# Designing a nanobody against a Rhizobium MIP18 family-like protein

Target, the MIP18 family-like domain-containing protein from Rhizobium: MTTPQPITDSVVLLALRTIHDPEIGTDIVELGLIYQVEIQPDAAVRIVMTTTTRACPASAFIADAVRERLGTIPGIGRITVDLVYEPPWSPDMIGRLVA

Starting nanobody, numbered sequentially along the chain: QVQLQESGGGLVQAGGSLRLSCAASGTIFSDNATGWYRQAPGKEREFVAAIFRSGNTYYADSVKGRFTISRDNAKNTVYLQMNSLKPEDTAVYYCAVSILDERLGRLIKYWGQGTQVTVSS

The two are predicted to dock like this:
């Protein structure tokens, strides 16, 4: 008997580790770009994240990659990606806690 | 259990060099982002350098060109080579590793106890 794996913070974070920041060339989770992961009982997921700079093309690319990658997770519901710049990213955020 | 042990600190005259080492048990550096941080008296801890799972590196502007972070996967050790040291580099230097805790669904940062670097003029 098999059931879909529940959508957990670990499942989401592991998926996000496949997405690389084009400026520094490492994954967005290691860089501390993910500020918050919210998962609802209906498997809706909200990502609050930032980018290393406010450069518009790079920001849109990363947000689109997040939506696309999470959309491939079996059983995932609605995906929301909120790009925020407060607090602004700094190198002190490398390897920081993700909610 | 994850443990980090720094070594290589000490007293050095301005212009000199030191190499810090960070050895780990309970984790593998090549699977995780590892970094060096420092805290001078009366100041907040600040980022110095990082080496990522990919092997890519990143440096604080204040140390670029003078400091080099590296990793020896066979020895499970991360290094910080500090050249052209200045009195403002005086601080306690900490290594830290960030590990995904799959049960909690979060990154947990583990810190060493620190090693003192003192640069005299």
């Amino acid at each position: 008997m098999t059931t879909p794996q529940p959508i957990t913070d670990s499942v989401v974070l592991l998926a996000l580790r496949t997405i690389h920041d084009p400026e520094i060339g490492t994954d967005i989770v290691e860089l501390g770009l993910i500020y918050q992961v919210e998962i609802q009982p209906d498997a809706a997921v909200r990502i609050v994240m930032t980018t290393t700079t406010r450069a518009c093309p790079a920001s849109a690319f990363i947000a689109d990659a997040v939506r696309e990658r999470l959309g491939t997770i079996p059983g995932i519901g609605r995906i929301t990606v909120d790009l925020v710049y407060e607090p602004p990213w700094s190198p002190d955020m490398i390897g920081r806690l993700v909610a | 259990q994850v443990q980090l042990q720094e070594s290589g600190g000490g007293l050095v005259q301005a212009g000199g060099s030191l190499r810090l080492s960070c050895a780990a048990s309970g984790t593998i550096f090549s699977d995780n982002a590892t970094g060096w941080y420092r805290q001078a008296p009366g100041k907040e801890r600040e980022f110095v350098a990082a080496i990522f799972r990919s092997g890519n590196t990143y440096y604080a502007d204040s140390v670029k060109g003078r400091f080099t972070i590296s990793r020896d996967n066979a020895k499970n050790t991360v290094y910080l080579q500090m050249n052209s040291l200045k009195p403002e580099d005086t601080a306690v230097y900490y290594c830290a590793v960030s590990i995904l805790d799959e049960r909690l669904g979060r990154l947990i940062k583990y810190w060493g106890q620190g090693t003192q670097v003192t640069v005299s003029s």

All structures and binding outcomes here are computed predictions, not measurements.

1. Explain how E102K changes binding to the target. Prediction: It erodes binding. E102, in the binder's CDR3, makes a backbone hydrogen bond with S10 in a target helix, whereas lysine only grazes that residue. Reversing the charge may shift the loop enough to break the bond. The starting design remains the baseline.

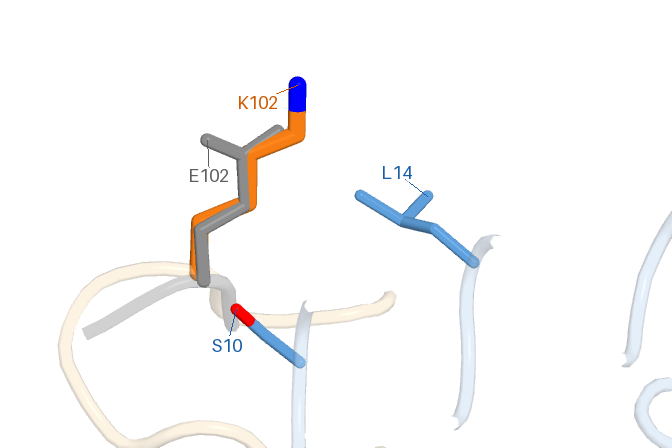
E102K beside target S10 and L14, with the old side chain gray, the new one orange and target residues blue. In every panel, a dashed line is a polar contact in that particular model; the description keeps to bonds found in a majority of the models.

2. Predict the consequence of G105E for target engagement. Prediction: Probably much weaker engagement. G105 in CDR3 lies lightly against target D9, S10, L13 and V98, and with glutamate the binder has no reliable placement. A larger, acidic residue may crowd this spot and repel target D9. The baseline stands.

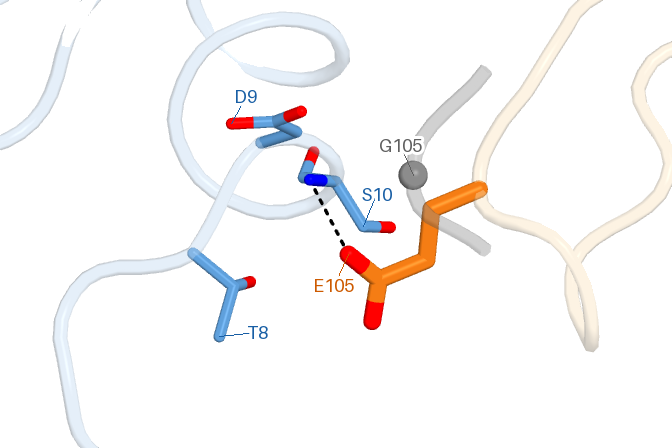
G105E with target T8, D9 and S10.

3. State how F52V/R53Y/S54N/S98T alters the interaction between binder and target. Prediction: The interaction is greatly diminished, so the edits are dropped. In CDR2, F52 rests against target I24, T26, E30, L31 and I94, R53 forms salt bridges with D27 and E30, and S54 skims G25 and T26. S98 in CDR3 hydrogen-bonds to the target's G95 backbone. The variant yields no dependable complex. Losing the aromatic ring is a plausible cause, but no edit is isolated.

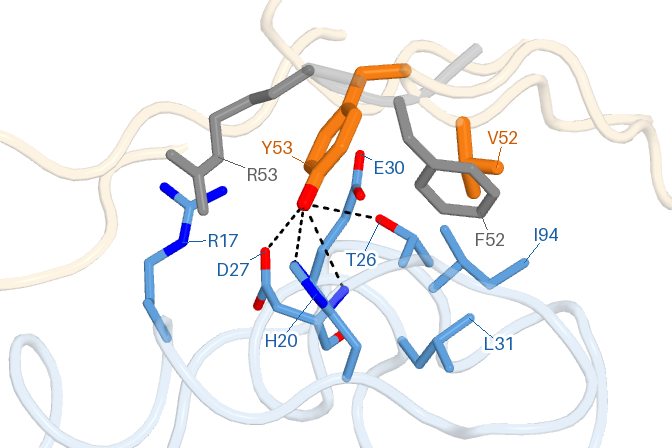
R53Y and F52V among target R17, T26, D27, E30, L31 and I94.

4. How does R53I alter the way the binder recognises the target? Prediction: Recognition worsens sharply. R53 pairs with the target's acidic D27 and E30, although it also lies near the like-charged R17. With isoleucine, the binding position becomes uncertain. A branched hydrocarbon probably suits this polar patch poorly, since it offers no side-chain hydrogen bond. The baseline is kept.

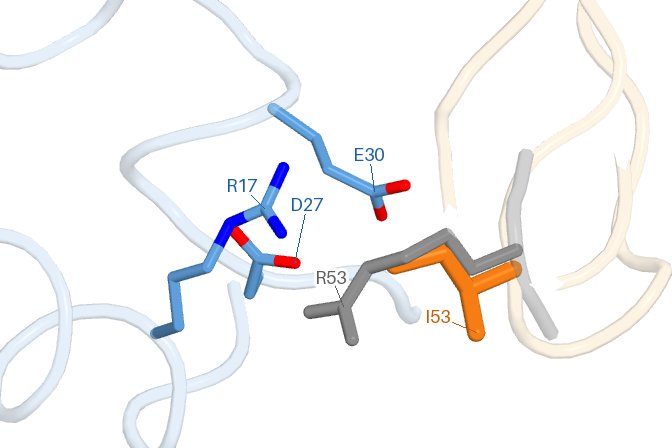
R53I with target R17, D27 and E30.

5. Does A33N/E102H/G105S/K109E weaken or strengthen the association with the target? Prediction: Weakens it greatly. A33 in CDR1 sits against target E30 and makes a backbone hydrogen bond with it. In CDR3, E102 bonds with target S10, G105 brushes the same helix, and K109 bonds to the I94 backbone. No convincing complex emerges after the edits, and the blame cannot be divided. None is carried forward.

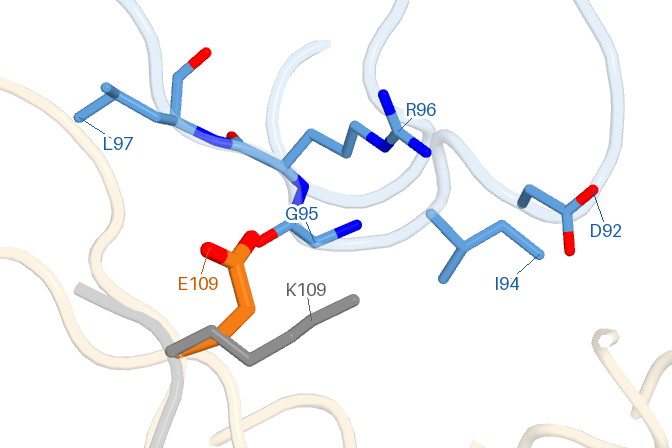
K109E laid onto the earlier design's pose, near target D92, I94, G95, R96 and L97.

6. What verdict would you give S54L for binding the target? Prediction: Unfavourable; binding goes down. S54 in CDR2 skims the target loop at G25 and T26, while leucine makes only glancing contact with H20. The larger, nonpolar side chain seems to find no pocket to fill. Serine stays.

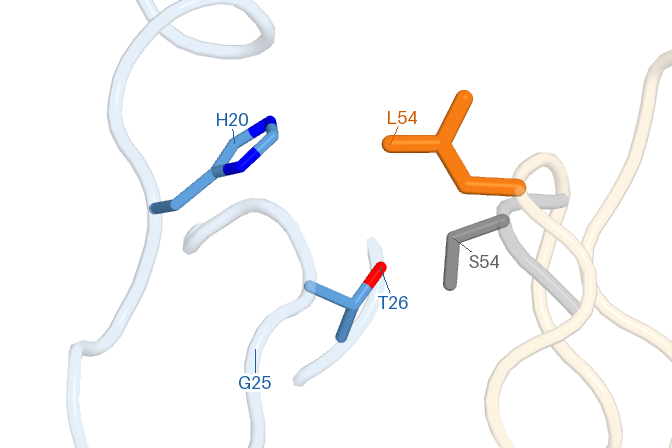
S54L beside target H20, G25 and T26.

7. Explain briefly how R53K changes binding to the target. Prediction: It erodes binding severely. Lysine keeps the positive charge that pairs with target D27 and E30, yet the binder no longer docks convincingly. Charge alone is evidently insufficient, and the geometry of the hydrogen bonds may matter more. The baseline is unchanged.

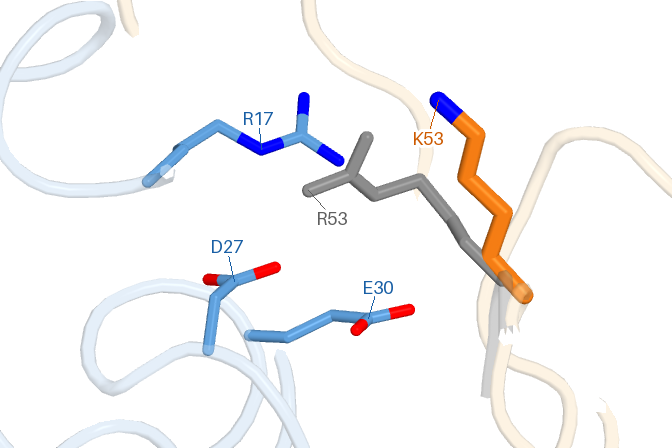
R53K with target R17, D27 and E30.

8. Predict the consequence of D31T/N56R for target engagement. Prediction: Probably far weaker engagement. D31 in CDR1 has no lasting target contact, but N56 in CDR2 hydrogen-bonds to the backbone of target I24 and G25. The variant's placement is unreliable. Arginine may be too long to reproduce the short amide's bonds, though D31T could also contribute. Both edits are discarded.

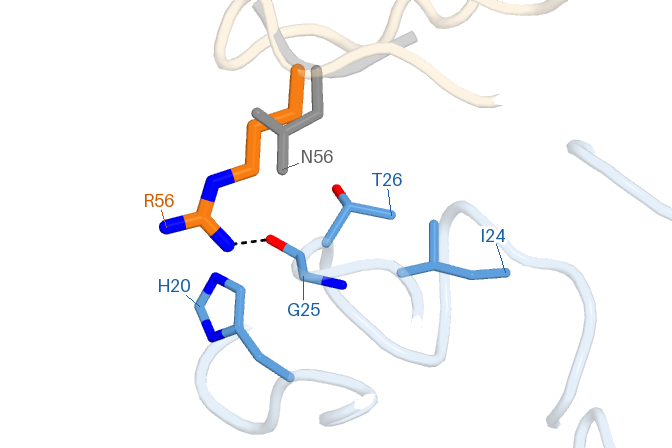
N56R near target H20, I24, G25 and T26.

9. State how A50K/D101Y/G105S/K109L alters the interaction with the target. Prediction: The interaction is heavily diminished. A50 in CDR2 touches target I94, and K109 bonds to that residue's backbone, while D101 and G105 graze the target around S10. No trustworthy arrangement remains. Burying lysine against I94 could be costly, and leucine cannot supply K109's bond, but these effects are not separated. The baseline holds.

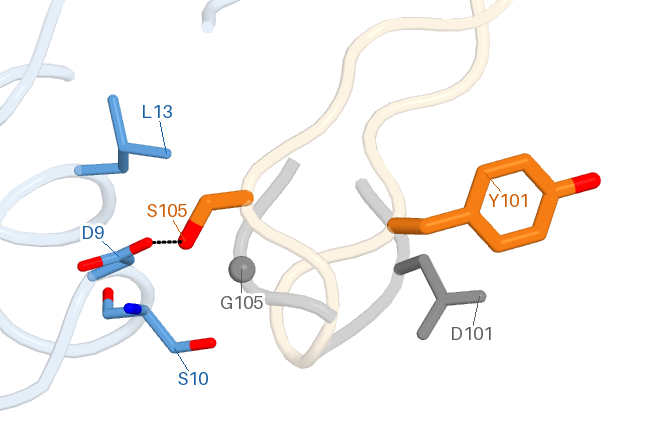
G105S and D101Y beside target D9, S10 and L13.

10. How does R106Y alter recognition of the target? Prediction: Recognition worsens greatly. R106 in CDR3 leans on L97 in a target loop, and the tyrosine variant lacks a well-defined binding position. A rigid ring may fit badly where a flexible chain can adjust, although that modest contact hardly explains so large a loss. The edit is not kept.

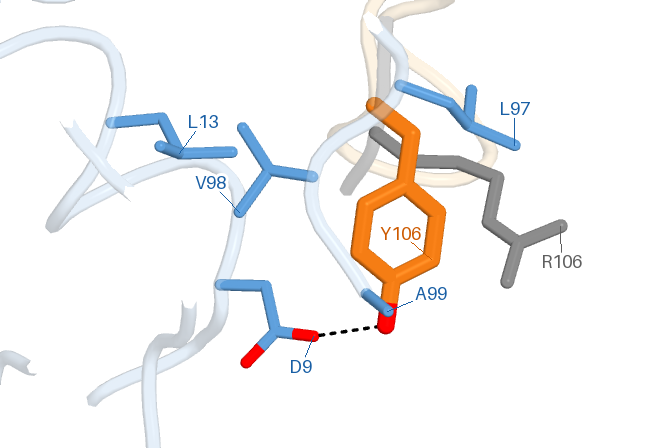
R106Y with target D9, L13, L97, V98 and A99.

11. Does A33P/I99V/R106K/K109R weaken or strengthen the association? Prediction: Weakens it substantially. P33 still touches target E30 but loses the backbone hydrogen bond, consistent with proline's missing amide hydrogen. K106 leaves target L97, R109 bonds to the backbone of D92 as well as I94, and position 99 makes no steady contact either way. Binder E102 also loses its bond with target S10, and binder L107 its contact with V29. These scattered losses suggest that CDR3 shifts. The baseline stays.

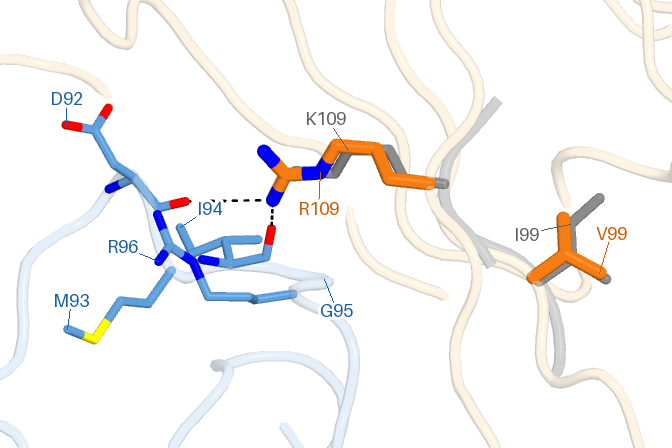
K109R and I99V with target D92, M93, I94, G95 and R96.

12. What verdict would you give A33L for binding the target? Prediction: Favourable; binding goes up. Leucine in CDR1 keeps the contact with target E30 and reaches target I94. The backbone hydrogen bond with E30 disappears, as does binder A50's contact with I94, but better nonpolar packing apparently outweighs them. The A33L variant becomes the baseline.

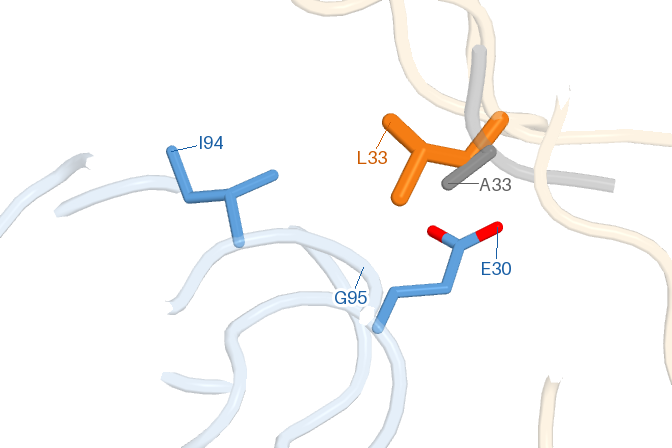
A33L with target E30, I94 and G95.

13. Explain briefly how Y58N/L100I/R103G/L107P changes binding. Prediction: It erodes binding drastically. Y58, by CDR2, lies against target I24, W89, P91 and I94. In CDR3, L100 meets target L14, L107 meets V29 and G95, and R103 has no persistent partner. The variant finds no convincing fit. Reduced hydrophobic surface and a reshaped loop could each be responsible. The A33L baseline remains.

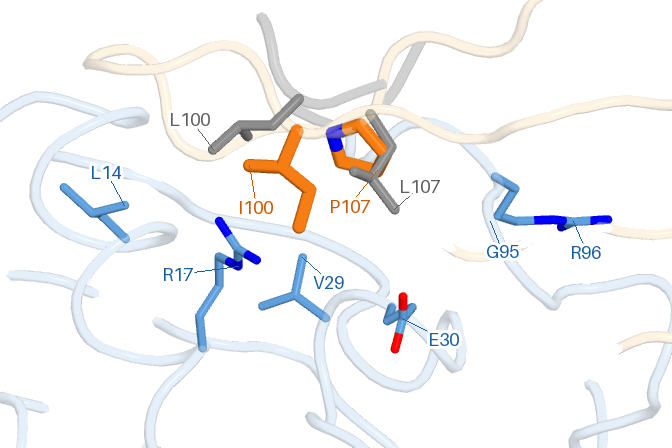
L107P and L100I among target L14, R17, V29, E30, G95 and R96.

14. Predict the consequence of Y58W/G105A for target engagement. Prediction: Probably weaker engagement. Tryptophan keeps tyrosine's contacts with target I24, W89 and I94 but loses P91. Alanine presses on target D9 and S10, where glycine only brushed S10 and L13. Either enlargement may disturb the fit, so closer contact need not help. Neither edit is retained.

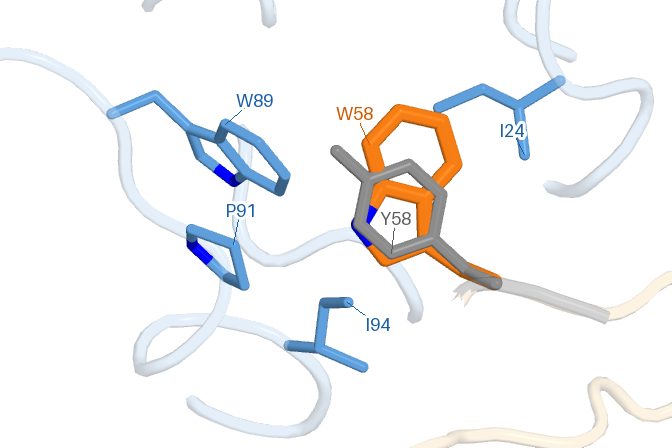
Y58W with target I24, W89, P91 and I94.

15. State how L33F/S98G alters the interaction with the target. Prediction: The interaction is strongly diminished. L33 fits against target E30 and I94, and S98 hydrogen-bonds to the target's G95 backbone. After the edits, the complex cannot be placed reliably. Phenylalanine may overfill the space, and glycine removes the bonding hydroxyl, so either could be at fault. The baseline stands.

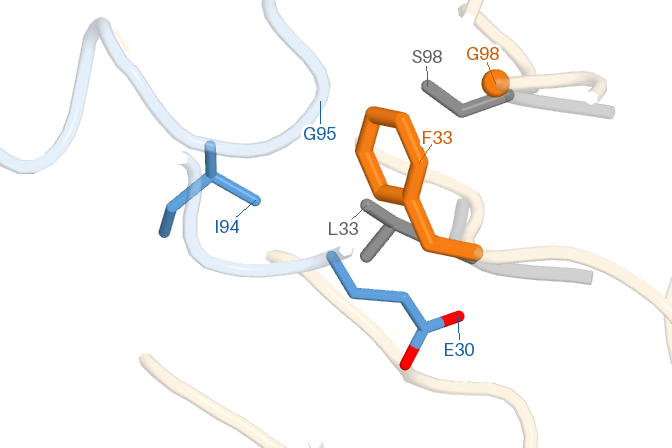
L33F and S98G beside target E30, I94 and G95.

16. How does I28T/R53S alter recognition of the target? Prediction: Recognition improves. Position 28 in CDR1 has no steady target contact before or after. S53 gives up the salt bridges to target D27 and E30, but bonds with E30 through both side chain and backbone and removes the like charge near R17. Binder R106 also gains a salt bridge to target D9 and a bond to the V98 backbone. A small polar residue may fit where isoleucine and lysine did not, although R53S is not tested alone. Both edits join A33L in the baseline.

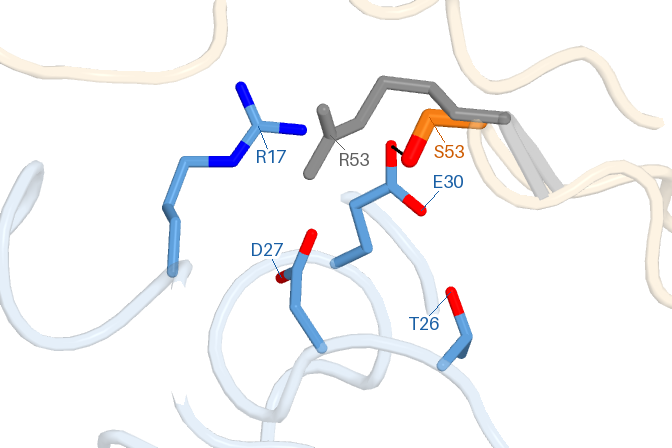
R53S with target R17, T26, D27 and E30.

17. Does R106K/K109Q weaken or strengthen the association? Prediction: Weakens it. K106 still touches target L97, but loses arginine's salt bridge to D9, its contact with L13 and its bonds to the V98 and A99 backbone. Q109 only skims target I94 and G95, without lysine's bond to I94. CDR3 seems to lose polar anchors and gain nothing in return. The baseline is unchanged.

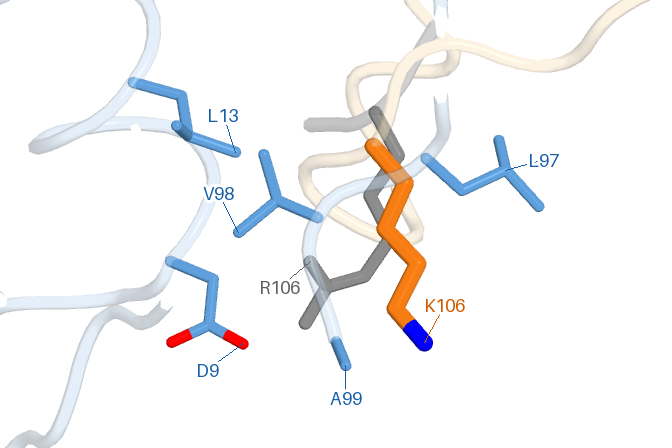
R106K with target D9, L13, L97, V98 and A99.

18. What verdict would you give F29L/L33V/R106K/K109Q for binding? Prediction: Favourable; binding goes up. K106 has no steady target contact, and Q109 trades lysine's bond to target I94 for one to R96. V33 keeps target E30 but releases I94, which binder A50 touches again. Binder D31 gains a backbone bond with target R17 and binder S98 settles against G95, while binder L107 loses E30. Position 29 stays off the interface. Since R106K/K109Q alone was unfavourable, the CDR1 pair F29L/L33V makes the difference, perhaps by reseating the binder. All four edits enter the baseline.

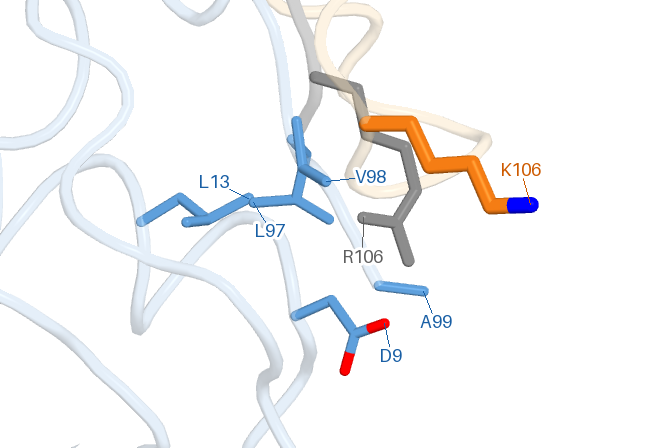
R106K of this variant, with target D9, L13, L97, V98 and A99.

19. Explain briefly how S54I/L100Y changes binding. Prediction: It erodes binding. I54 touches target T26 but cannot keep serine's hydrogen bond to it. Y100 bonds to the target's S10 backbone and rests on S10 and L13, giving up leucine's contact with L14. The new bond apparently does not repay the losses. The baseline is kept.

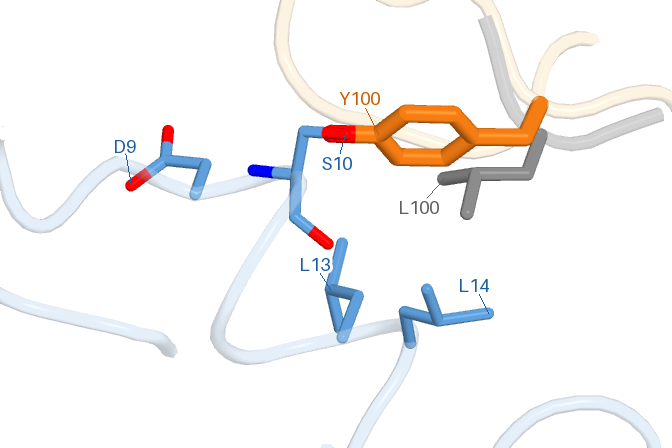
L100Y beside target D9, S10, L13 and L14.

The best design overall comes from trial 18. It carries I28T/F29L/A33V/R53S/R106K/K109Q relative to the start and is predicted to bind far better, with a confidently modelled interface.

Final nanobody: QVQLQESGGGLVQAGGSLRLSCAASGTTLSDNVTGWYRQAPGKEREFVAAIFSSGNTYYADSVKGRFTISRDNAKNTVYLQMNSLKPEDTAVYYCAVSILDERLGKLIQYWGQGTQVTVSS

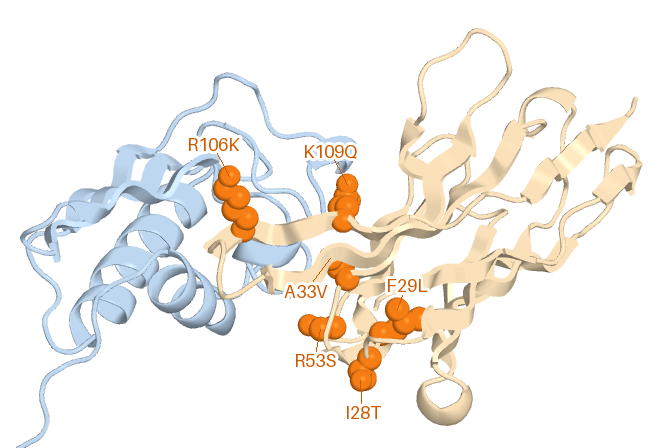
The whole final complex, with the target pale blue, the binder pale orange and side chains that differ from the start as orange spheres.

For this target, the predictions favour a hydrophobic centre around its I24 and I94. The binder covers this with aromatic F52 and Y58, framework F47 and a small A50. Position 33 suits a medium aliphatic residue, leucine or valine, against target E30. In CDR3, L100 meets target L13 and L14, and L107 meets V29 and R96. Several of these residues were changed only in groups, and F47 never, so their roles rest mainly on modelled contacts.

Around that centre, the predictions favour short polar side chains: S53 for target E30, S54 for T26, N56 for the I24 and G25 backbone, and S98 for the G95 backbone. E102 is preferred to lysine beside target S10, and glycine remains the safest choice at 105. K106 and Q109 give a predicted gain only in company with L29 and V33.

The predictions argue against isoleucine or lysine at 53, nonpolar bulk at 54, glutamate at 105 and tyrosine at 106. They also caution against judging an edit by charge or similarity alone, because its effect can depend on the rest of the binder.